# Optimising a Nanobody Against the Strand Face of SecB

The surface of the target covered by this binder is largely a β-sheet face, greasy in its middle and dotted with basic side chains, with a loop along one edge that carries both charges and exposed backbone. The target is the protein-export chaperone SecB from Pseudomonadota, which holds newly made proteins in a state fit for export. The binder is a nanobody, a single antibody domain that reaches its target mainly through three loops, CDR1 to CDR3.

The structures and outcomes below were all computed; none was measured in the laboratory.

Target sequence: MNIRLVGYRVMNTVFNASIPILDTLSNISNMEMNEYSNSMNFDVVYPEHRPKDFFVLFNINLMEKDKMEEDSEGLFSIKFLSHFECDQDIDDKFKKSDFPIVNAPAIAYPFVRAFVNNYFINAGYEPVLLPTYNFVKFKDKHRK

Starting nanobody: EVQLVESGGGLVQAGGSLRLSCVASGITIGNNLLAWYRQPPGNERDWVATIYEDMLSYADSVKGRFTVSRDNAKNTLYLQMNSLEPEDTATYYCWDFNNDIWGQGTLVTVSS

Predicted structure:
């Protein structure tokens, strides 16, 4: 049983440059994902007419560290779709396994990190490295 | 401003059919990844169906009975529900992944 990343797309991204950027950017690499002001979630989707395919959908938000009240203004967000192909038809055993919630997101996340890094470089800022994420440690949060 | 509004829920006897609508305003749903979820009474929200471009995906419990579709001219997502069972009783929500917004829900009650 093998899975491979066959493609990806950014489905939406928002960057709010009106926030004091330099202080916020310098702090991002020193934080764990899912600290109060940063979040990452993902969902898994299985297309009906492509029995070997599945998608992992990332929703990542970066916020100012101390803005947790109402009307908090997000610094950056990205909706990232990753497309995987399995070498066999996906069955219920696969869907209940760690493949879709650990292995697949762990393969795709470095591409999300690379996109964000290049986005900020290309936008004229310092590079931004999203924190690493332990998909094994947090798999129970993504199982349902 | 920006919102998704579901409609078409109601009371129906087992074996019946309903069509749910989700009308978007303030955004264009276009080629967005869109989904239907449902929350049965006293339970967590369960995924039902997803549409993305020409790809359709359904939960096993609804395959063959439910059909998801969209009409971009009307900026509307649909869920056609046939052969309804009491277990389909739930509040149904639409979701736009690209904008990360949910509708308020529409209640479907299936009586035996």
């Amino acid at each position: 049983m093998n899975i491979r990343l066959v493609g990806y797309r950014v489905m939406n991204t928002v960057f709010n440059a009106s926030i004091p950027i330099l202080d916020t950017l310098s702090n991002i690499s020193n934080m764990e994902m899912n600290e109060y002001s940063n979040s990452m979630n993902f969902d898994v989707v299985y297309p009906e007419h492509r029995p070997k395919d599945f998608f992992v959908l990332f929703n990542i938000n970066l916020m100012e560290k101390d803005k947790m009240e109402e009307d908090s203004e997000g610094l950056f967000s990205i909706k990232f779709l990753s497309h995987f192909e399995c070498d066999q038809d996906i069955d219920d055993k696969f869907k209940k396994s760690d493949f879709p919630i650990v292995n697949a997101p762990a393969i795709a996340y470095p591409f999300v990190r690379a996109f964000v890094n290049n986005y900020f470089i290309n936008a004229g800022y310092e590079p931004v490295l999203l924190p690493t994420y332990n998909f094994v440690k947090f798999k129970d949060k993504h199982r349902k | 401003e920006v919102q998704l509004v579901e409609s078409g829920g109601g009371l129906v006897q087992a074996g019946g059919s309903l069509r749910l609508s989700c009308v978007a305003s303030g955004i264009t749903i276009g080629n967005n990844l869109l989904a239907w979820y449902r929350q049965p009474p006293g339970n967590e929200r369960d995924w039902v169906a997803t549409i993305y471009e020409d790809m359709l995906s359904y939960a096993d419990s609804v395959k063959g009975r439910f059909t998801v579709s969209r009409d971009n001219a009307k900026n509307t997502l649909y869920l056609q529900m046939n052969s309804l069972e009491p277990e389909d009783t739930a509040t149904y929500y639409c979701w736009d992944f690209n904008n990360d917004i949910w509708g308020q829900g529409t209640l479907v009650t299936v009586s035996s």

Residues are numbered sequentially along each chain as shown. In the starting model, CDR3 residue Phe97 lies against the target's Met11, Leu57, Phe58 and Lys79. CDR2 runs along the target's loop from Tyr46 to Arg50 and also reaches Arg9, while CDR1 contributes Leu33. Each design below is compared with the reference, meaning the best design so far.

## p.Leu33Pro

Replacing CDR1 residue Leu33 with proline is predicted to be severely damaging, so the starting design remained the reference. Leu33 had packed against the target's Leu57. With proline, the model no longer settled on a reliable placement, so there are no new contacts to read. Proline's smaller hydrophobic surface may fill this greasy spot less well.

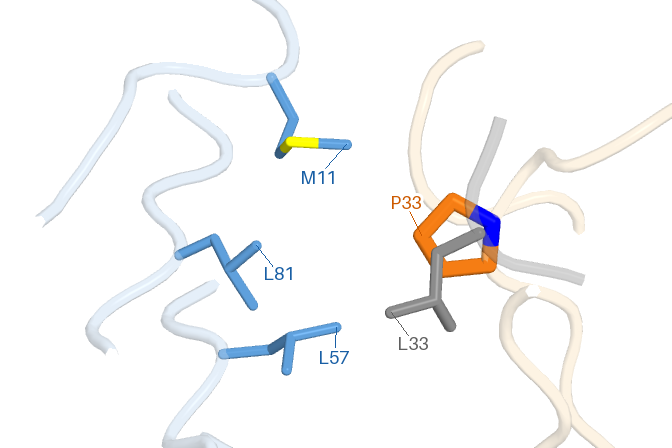
Close-up of p.Leu33Pro, with the old side chain in gray, the new one in orange and target residues Met11, Leu57 and Leu81 in blue. Only one of the repeated predictions is pictured each time, with dashes for its possible hydrogen bonds; the description keeps to bonds found in a majority of the models.

## p.Ser57Ala

This CDR2 replacement comes out ahead in the prediction, and alanine was carried forward. The Ser57 side chain had hydrogen-bonded to the backbone of the target's Tyr46. Ala57 cannot do so, and only grazes Val45, Tyr46, Pro47 and Glu48. The contacts do not explain the gain; they show only that the lost hydrogen bond was not essential to the prediction.

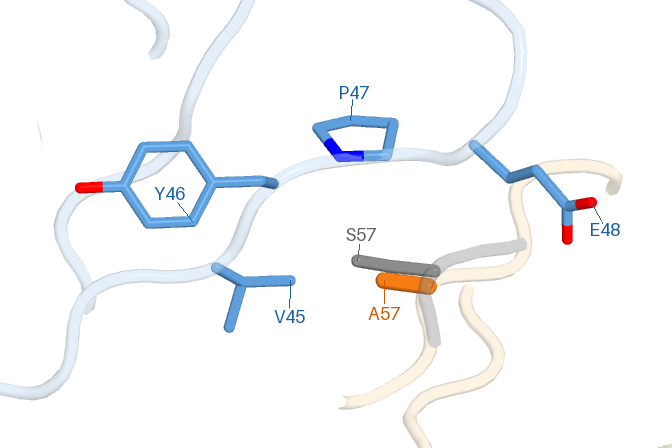
Close-up of p.Ser57Ala beside target residues Val45, Tyr46, Pro47 and Glu48.

## p.Tyr52Val

Against the reference with Ala57, this design falls far behind in the prediction, and Tyr52 was kept. That CDR2 tyrosine hydrogen-bonded to the target's Arg9 and packed against Met11 and Leu81. Valine left the model without a dependable pose. It is smaller and has no hydroxyl, so it probably cannot replace both the polar and the greasy contacts.

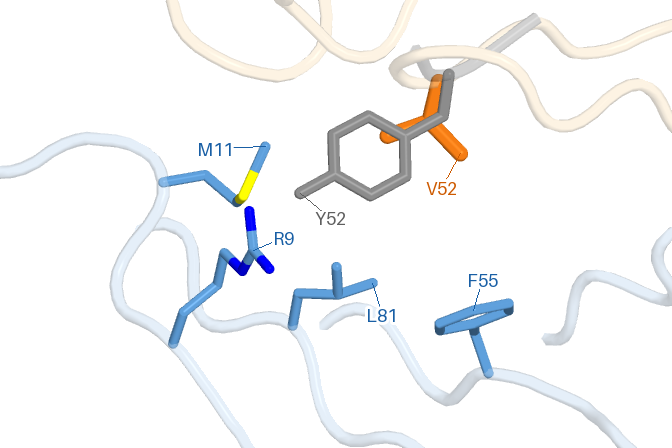
Close-up of p.Tyr52Val with target residues Arg9, Met11, Phe55 and Leu81.

## p.Leu56Tyr

Here the modelled interaction gets stronger, and Tyr56 joined Ala57 in the reference. Leu56, in CDR2, had paired with the target's Glu48 backbone to backbone. Tyr56 kept that bond, and its side chain also packed against Glu48 and His49. Elsewhere, Tyr52 gained packing on the target's Phe55, and the backbone of Tyr58 hydrogen-bonded to Glu48. The larger aromatic side chain likely helps by covering more of the loop.

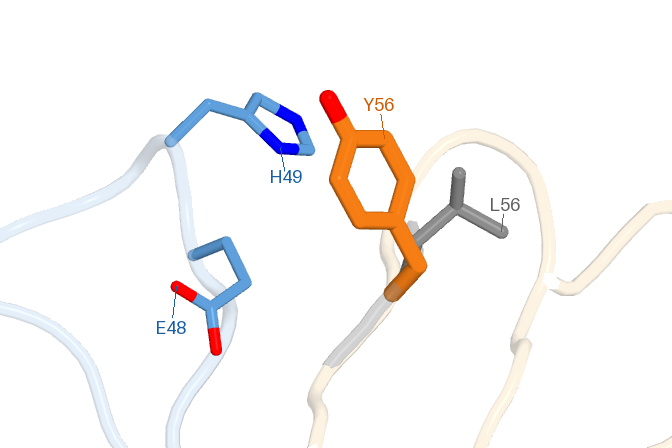
Close-up of p.Leu56Tyr against target residues Glu48 and His49.

## p.Tyr52Ala

Cutting Tyr52 back to alanine is predicted to be highly damaging, and the reference stood. In that reference, Tyr52 hydrogen-bonded to the target's Arg9 and packed against Met11, Phe55 and Leu81. No trustworthy interface was modelled for alanine. Its very small side chain would be expected to give up nearly all of what tyrosine offered.

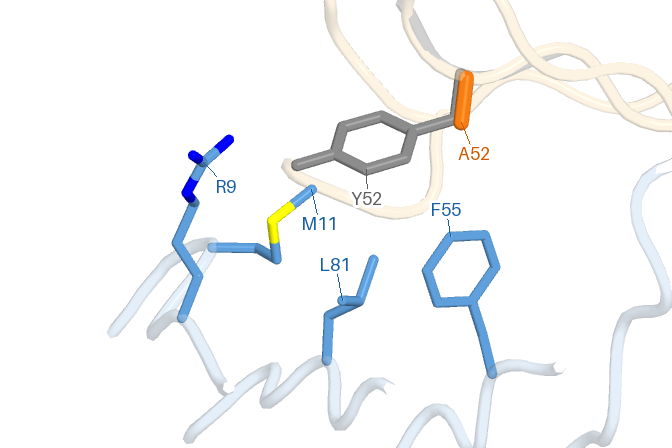
Close-up of p.Tyr52Ala, laid onto the earlier design's pose, with target residues Arg9, Met11, Phe55 and Leu81.

## p.Phe97Leu

This CDR3 replacement comes out behind in the prediction, and Phe97 stayed. Leucine still packed against the target's Met11, Leu57 and Lys79, but not Phe58. The binder's Asp100 gained a salt bridge with the target's Lys79. Against that, the packing of Leu33 on Leu57, Thr50 on Val45 and Tyr52 on Phe55 disappeared. Leucine is smaller and not aromatic, which may make it a weaker centrepiece for this greasy patch.

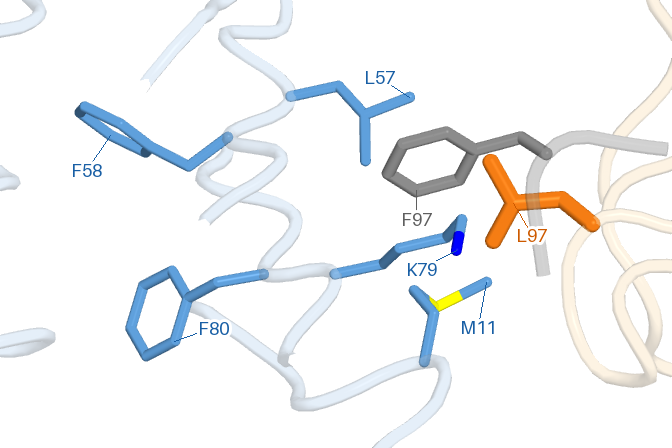
Close-up of p.Phe97Leu among target residues Met11, Leu57, Phe58, Lys79 and Phe80.

## p.Tyr58Asp

The prediction turns sharply against this design, so Tyr58 was retained. This CDR2 residue made a hydrogen bond to the target's Glu48 through its backbone, while its side chain packed against the same glutamate. Aspartate yielded no pose that could be relied on. It places a negative charge near a negatively charged residue, and repulsion between the two is a plausible cause.

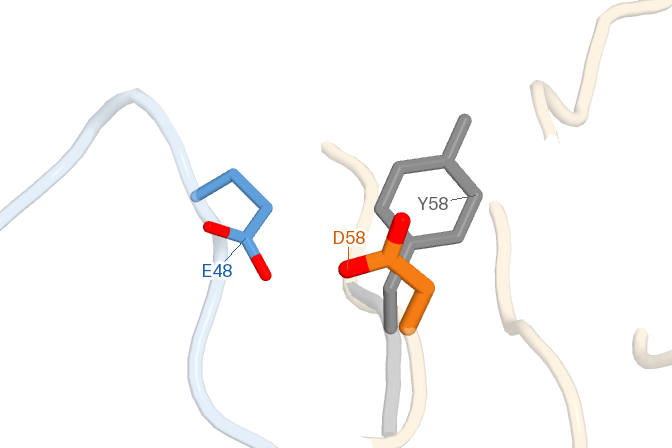
Close-up of p.Tyr58Asp facing target residue Glu48.

## p.Leu33His

Histidine at position 33 is predicted to be severely damaging, and the reference did not change. Leu33 had been packing on the target's Leu57; the model offered no firm arrangement for His33. Histidine is far more polar than leucine, which probably suits it poorly to a greasy neighbourhood.

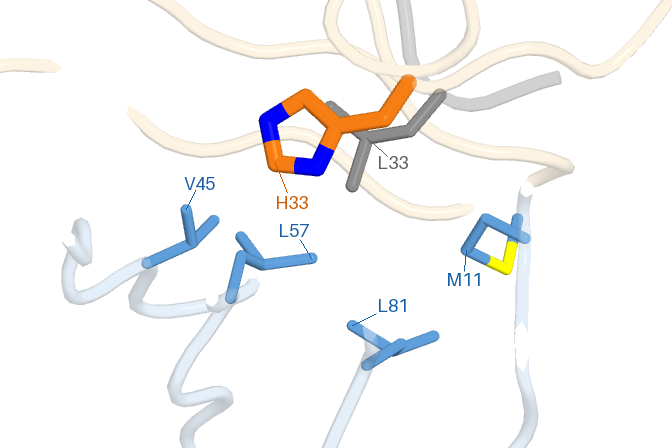
Close-up of p.Leu33His near target residues Met11, Val45, Leu57 and Leu81.

## p.Phe97Trp

Exchanging one aromatic residue for a larger one is predicted to be advantageous, and Trp97 entered the reference alongside Tyr56 and Ala57. Trp97 packed against the target's Met11, Leu57 and Lys79, though no longer against Phe58, and the binder's Asp100 lost its hydrogen bond to Asn59. The list of contacts therefore does not account for the gain. Tryptophan's broad aromatic surface may cover the patch better.

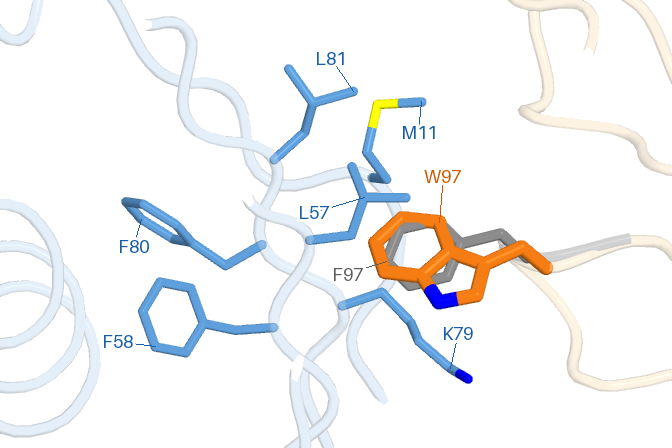
Close-up of p.Phe97Trp with target residues Met11, Leu57, Phe58, Lys79, Phe80 and Leu81.

## p.Ile29Leu

This CDR1 replacement is predicted to be neutral, and the reference was left as it was. Neither isoleucine nor leucine at position 29 had a lasting contact with the target. The two side chains are also similar in size and greasiness, so little difference would be expected.

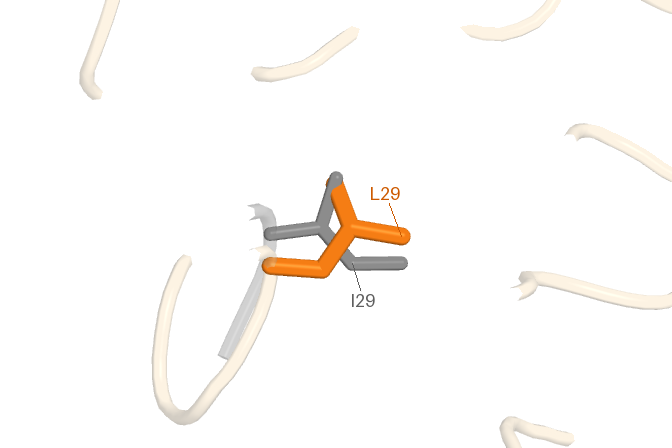
Close-up of p.Ile29Leu, where no target residue is near enough to be drawn.

## p.Leu33Tyr

With tyrosine at position 33 the modelled interaction gets weaker, though the pose survived, and Leu33 was kept. Both side chains packed against the target's Leu57, so the listed contact does not explain the loss. Tyrosine is bulkier than leucine and carries a polar hydroxyl, either of which may be unwelcome here.

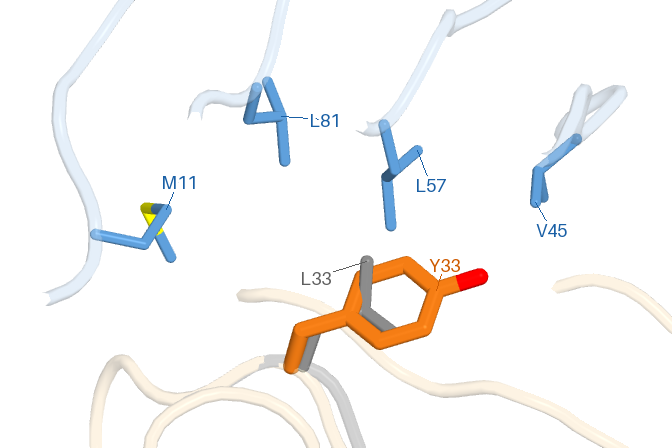
Close-up of p.Leu33Tyr near target residues Met11, Val45, Leu57 and Leu81.

## p.Asn98Tyr

This CDR3 replacement is predicted to be highly damaging, and Asn98 remained in place. The asparagine side chain hydrogen-bonded to the backbone of the target's Met11 and packed on that residue, while its own backbone hydrogen-bonded to Asn12. With Tyr98 the model reached no convincing pose. The much larger side chain may not fit where the compact, polar asparagine did.

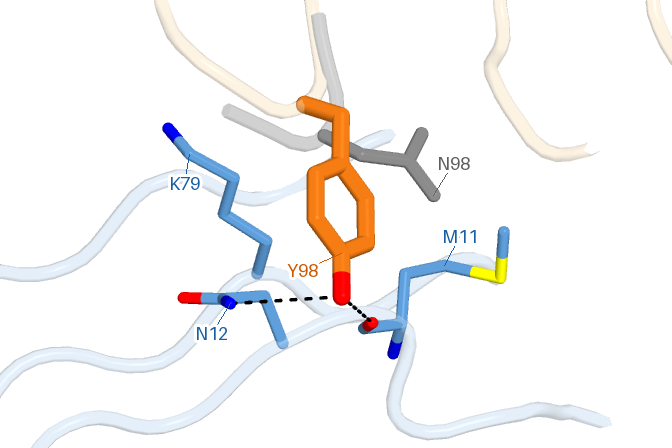
Close-up of p.Asn98Tyr with target residues Met11, Asn12 and Lys79.

## p.Tyr52Leu

Leucine at position 52 comes out behind in the prediction, so the tyrosine was retained. In the reference, Tyr52 hydrogen-bonded to the target's Arg9 and packed against Met11 and Leu81. Leu52 kept only the packing on Leu81. Being greasy, it can preserve part of the contact, but it has no polar group to offer the arginine.

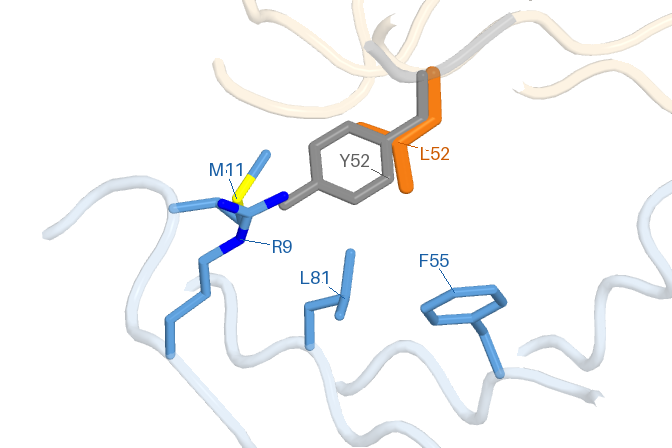
Close-up of p.Tyr52Leu with target residues Arg9, Met11, Phe55 and Leu81.

## p.Glu53Leu

This CDR2 replacement is predicted to be tolerated, with no real change in either direction, and Glu53 stayed. Glu53 had formed a salt bridge with the target's Arg9, whereas Leu53 merely brushed that residue. Losing a pair of opposite charges might have been expected to cost something. The contacts do not show what made up for it.

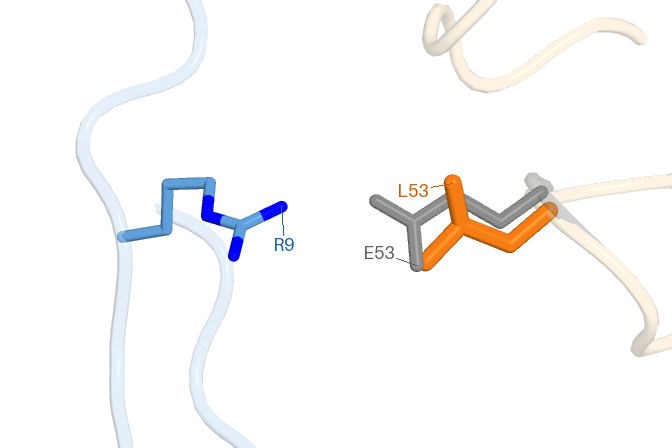
Close-up of p.Glu53Leu beside target residue Arg9.

## p.Tyr58Gly

Removing the side chain at position 58 leaves the prediction about level, and the reference was unchanged. Gly58 kept the backbone hydrogen bond to the target's Glu48 but lost the packing on it, and the binder's Lys63 lost its salt bridge with the same glutamate. The tyrosine side chain thus seems dispensable in the model, perhaps because the backbone bond remains.

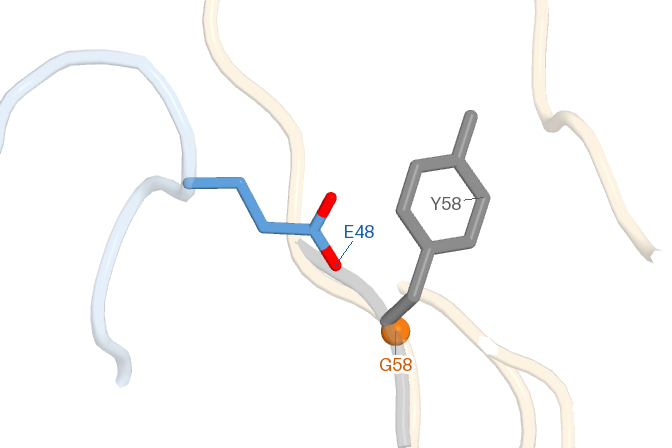
Close-up of p.Tyr58Gly near target residue Glu48.

## p.Asp100Trp

Tryptophan at this CDR3 position is predicted to be severely damaging, and Asp100 was kept. In the reference, Asp100 made only slight contact with the target's Lys79, and Trp100 gave no pose worth trusting. So little contact cannot explain so large a loss. The change does remove a negative charge near a lysine and add considerable bulk, and either may matter.

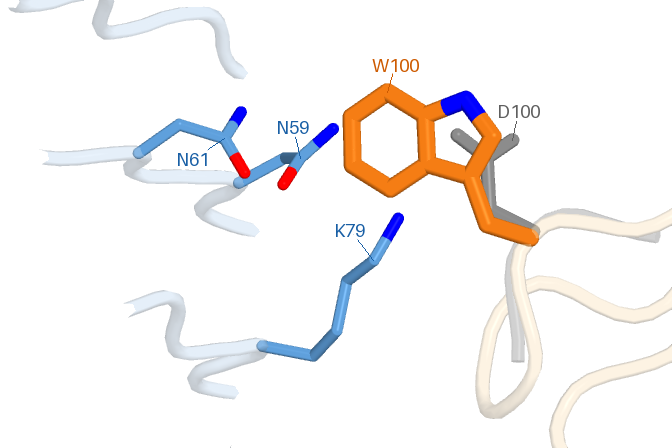
Close-up of p.Asp100Trp, laid onto the earlier design's pose, with target residues Asn59, Asn61 and Lys79.

## The final design

The best design overall is p.Leu56Tyr/p.Ser57Ala/p.Phe97Trp, predicted to be far better than the starting nanobody. Confidence in its modelled interface is moderate.

Final nanobody: EVQLVESGGGLVQAGGSLRLSCVASGITIGNNLLAWYRQPPGNERDWVATIYEDMYAYADSVKGRFTVSRDNAKNTLYLQMNSLEPEDTATYYCWDWNNDIWGQGTLVTVSS

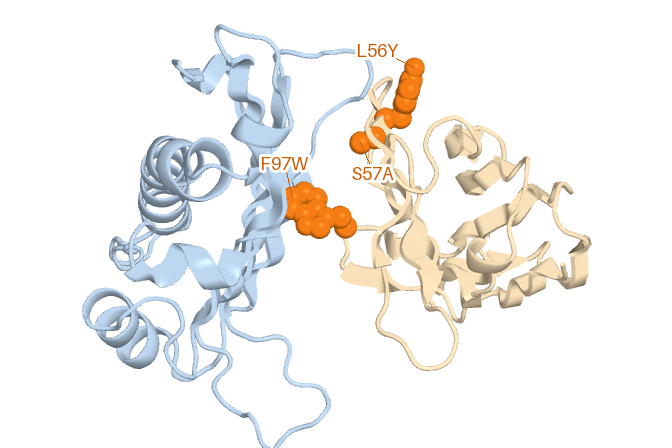
The whole final complex, with the target in pale blue, the binder in pale orange and the side chains that differ from the start as orange spheres.

## What this target wants from a binder

The predictions favor a broad aromatic side chain at position 97, over the target's Met11, Leu57 and Lys79: tryptophan ranked above phenylalanine, and phenylalanine above leucine. Position 33, against Leu57, favors leucine; proline, histidine and tyrosine all fell behind. Position 52 favors tyrosine, which can both pack and hydrogen-bond to Arg9. Leucine there was a poor substitute, and valine and alanine were worse still.

Along the target's loop, tyrosine at 56 is favored over leucine, and alanine at 57 over serine, although the contacts leave the second preference unexplained. Near Glu48, position 58 accepted glycine but not aspartate, so an added negative charge is best avoided there. The salt bridge from Glu53 to Arg9 appears optional, at least when leucine takes its place.

Asn98 and Asp100 are best left alone on present evidence, but each was tested only with one large aromatic replacement. Those results warn against bulk at these positions without showing what else might work.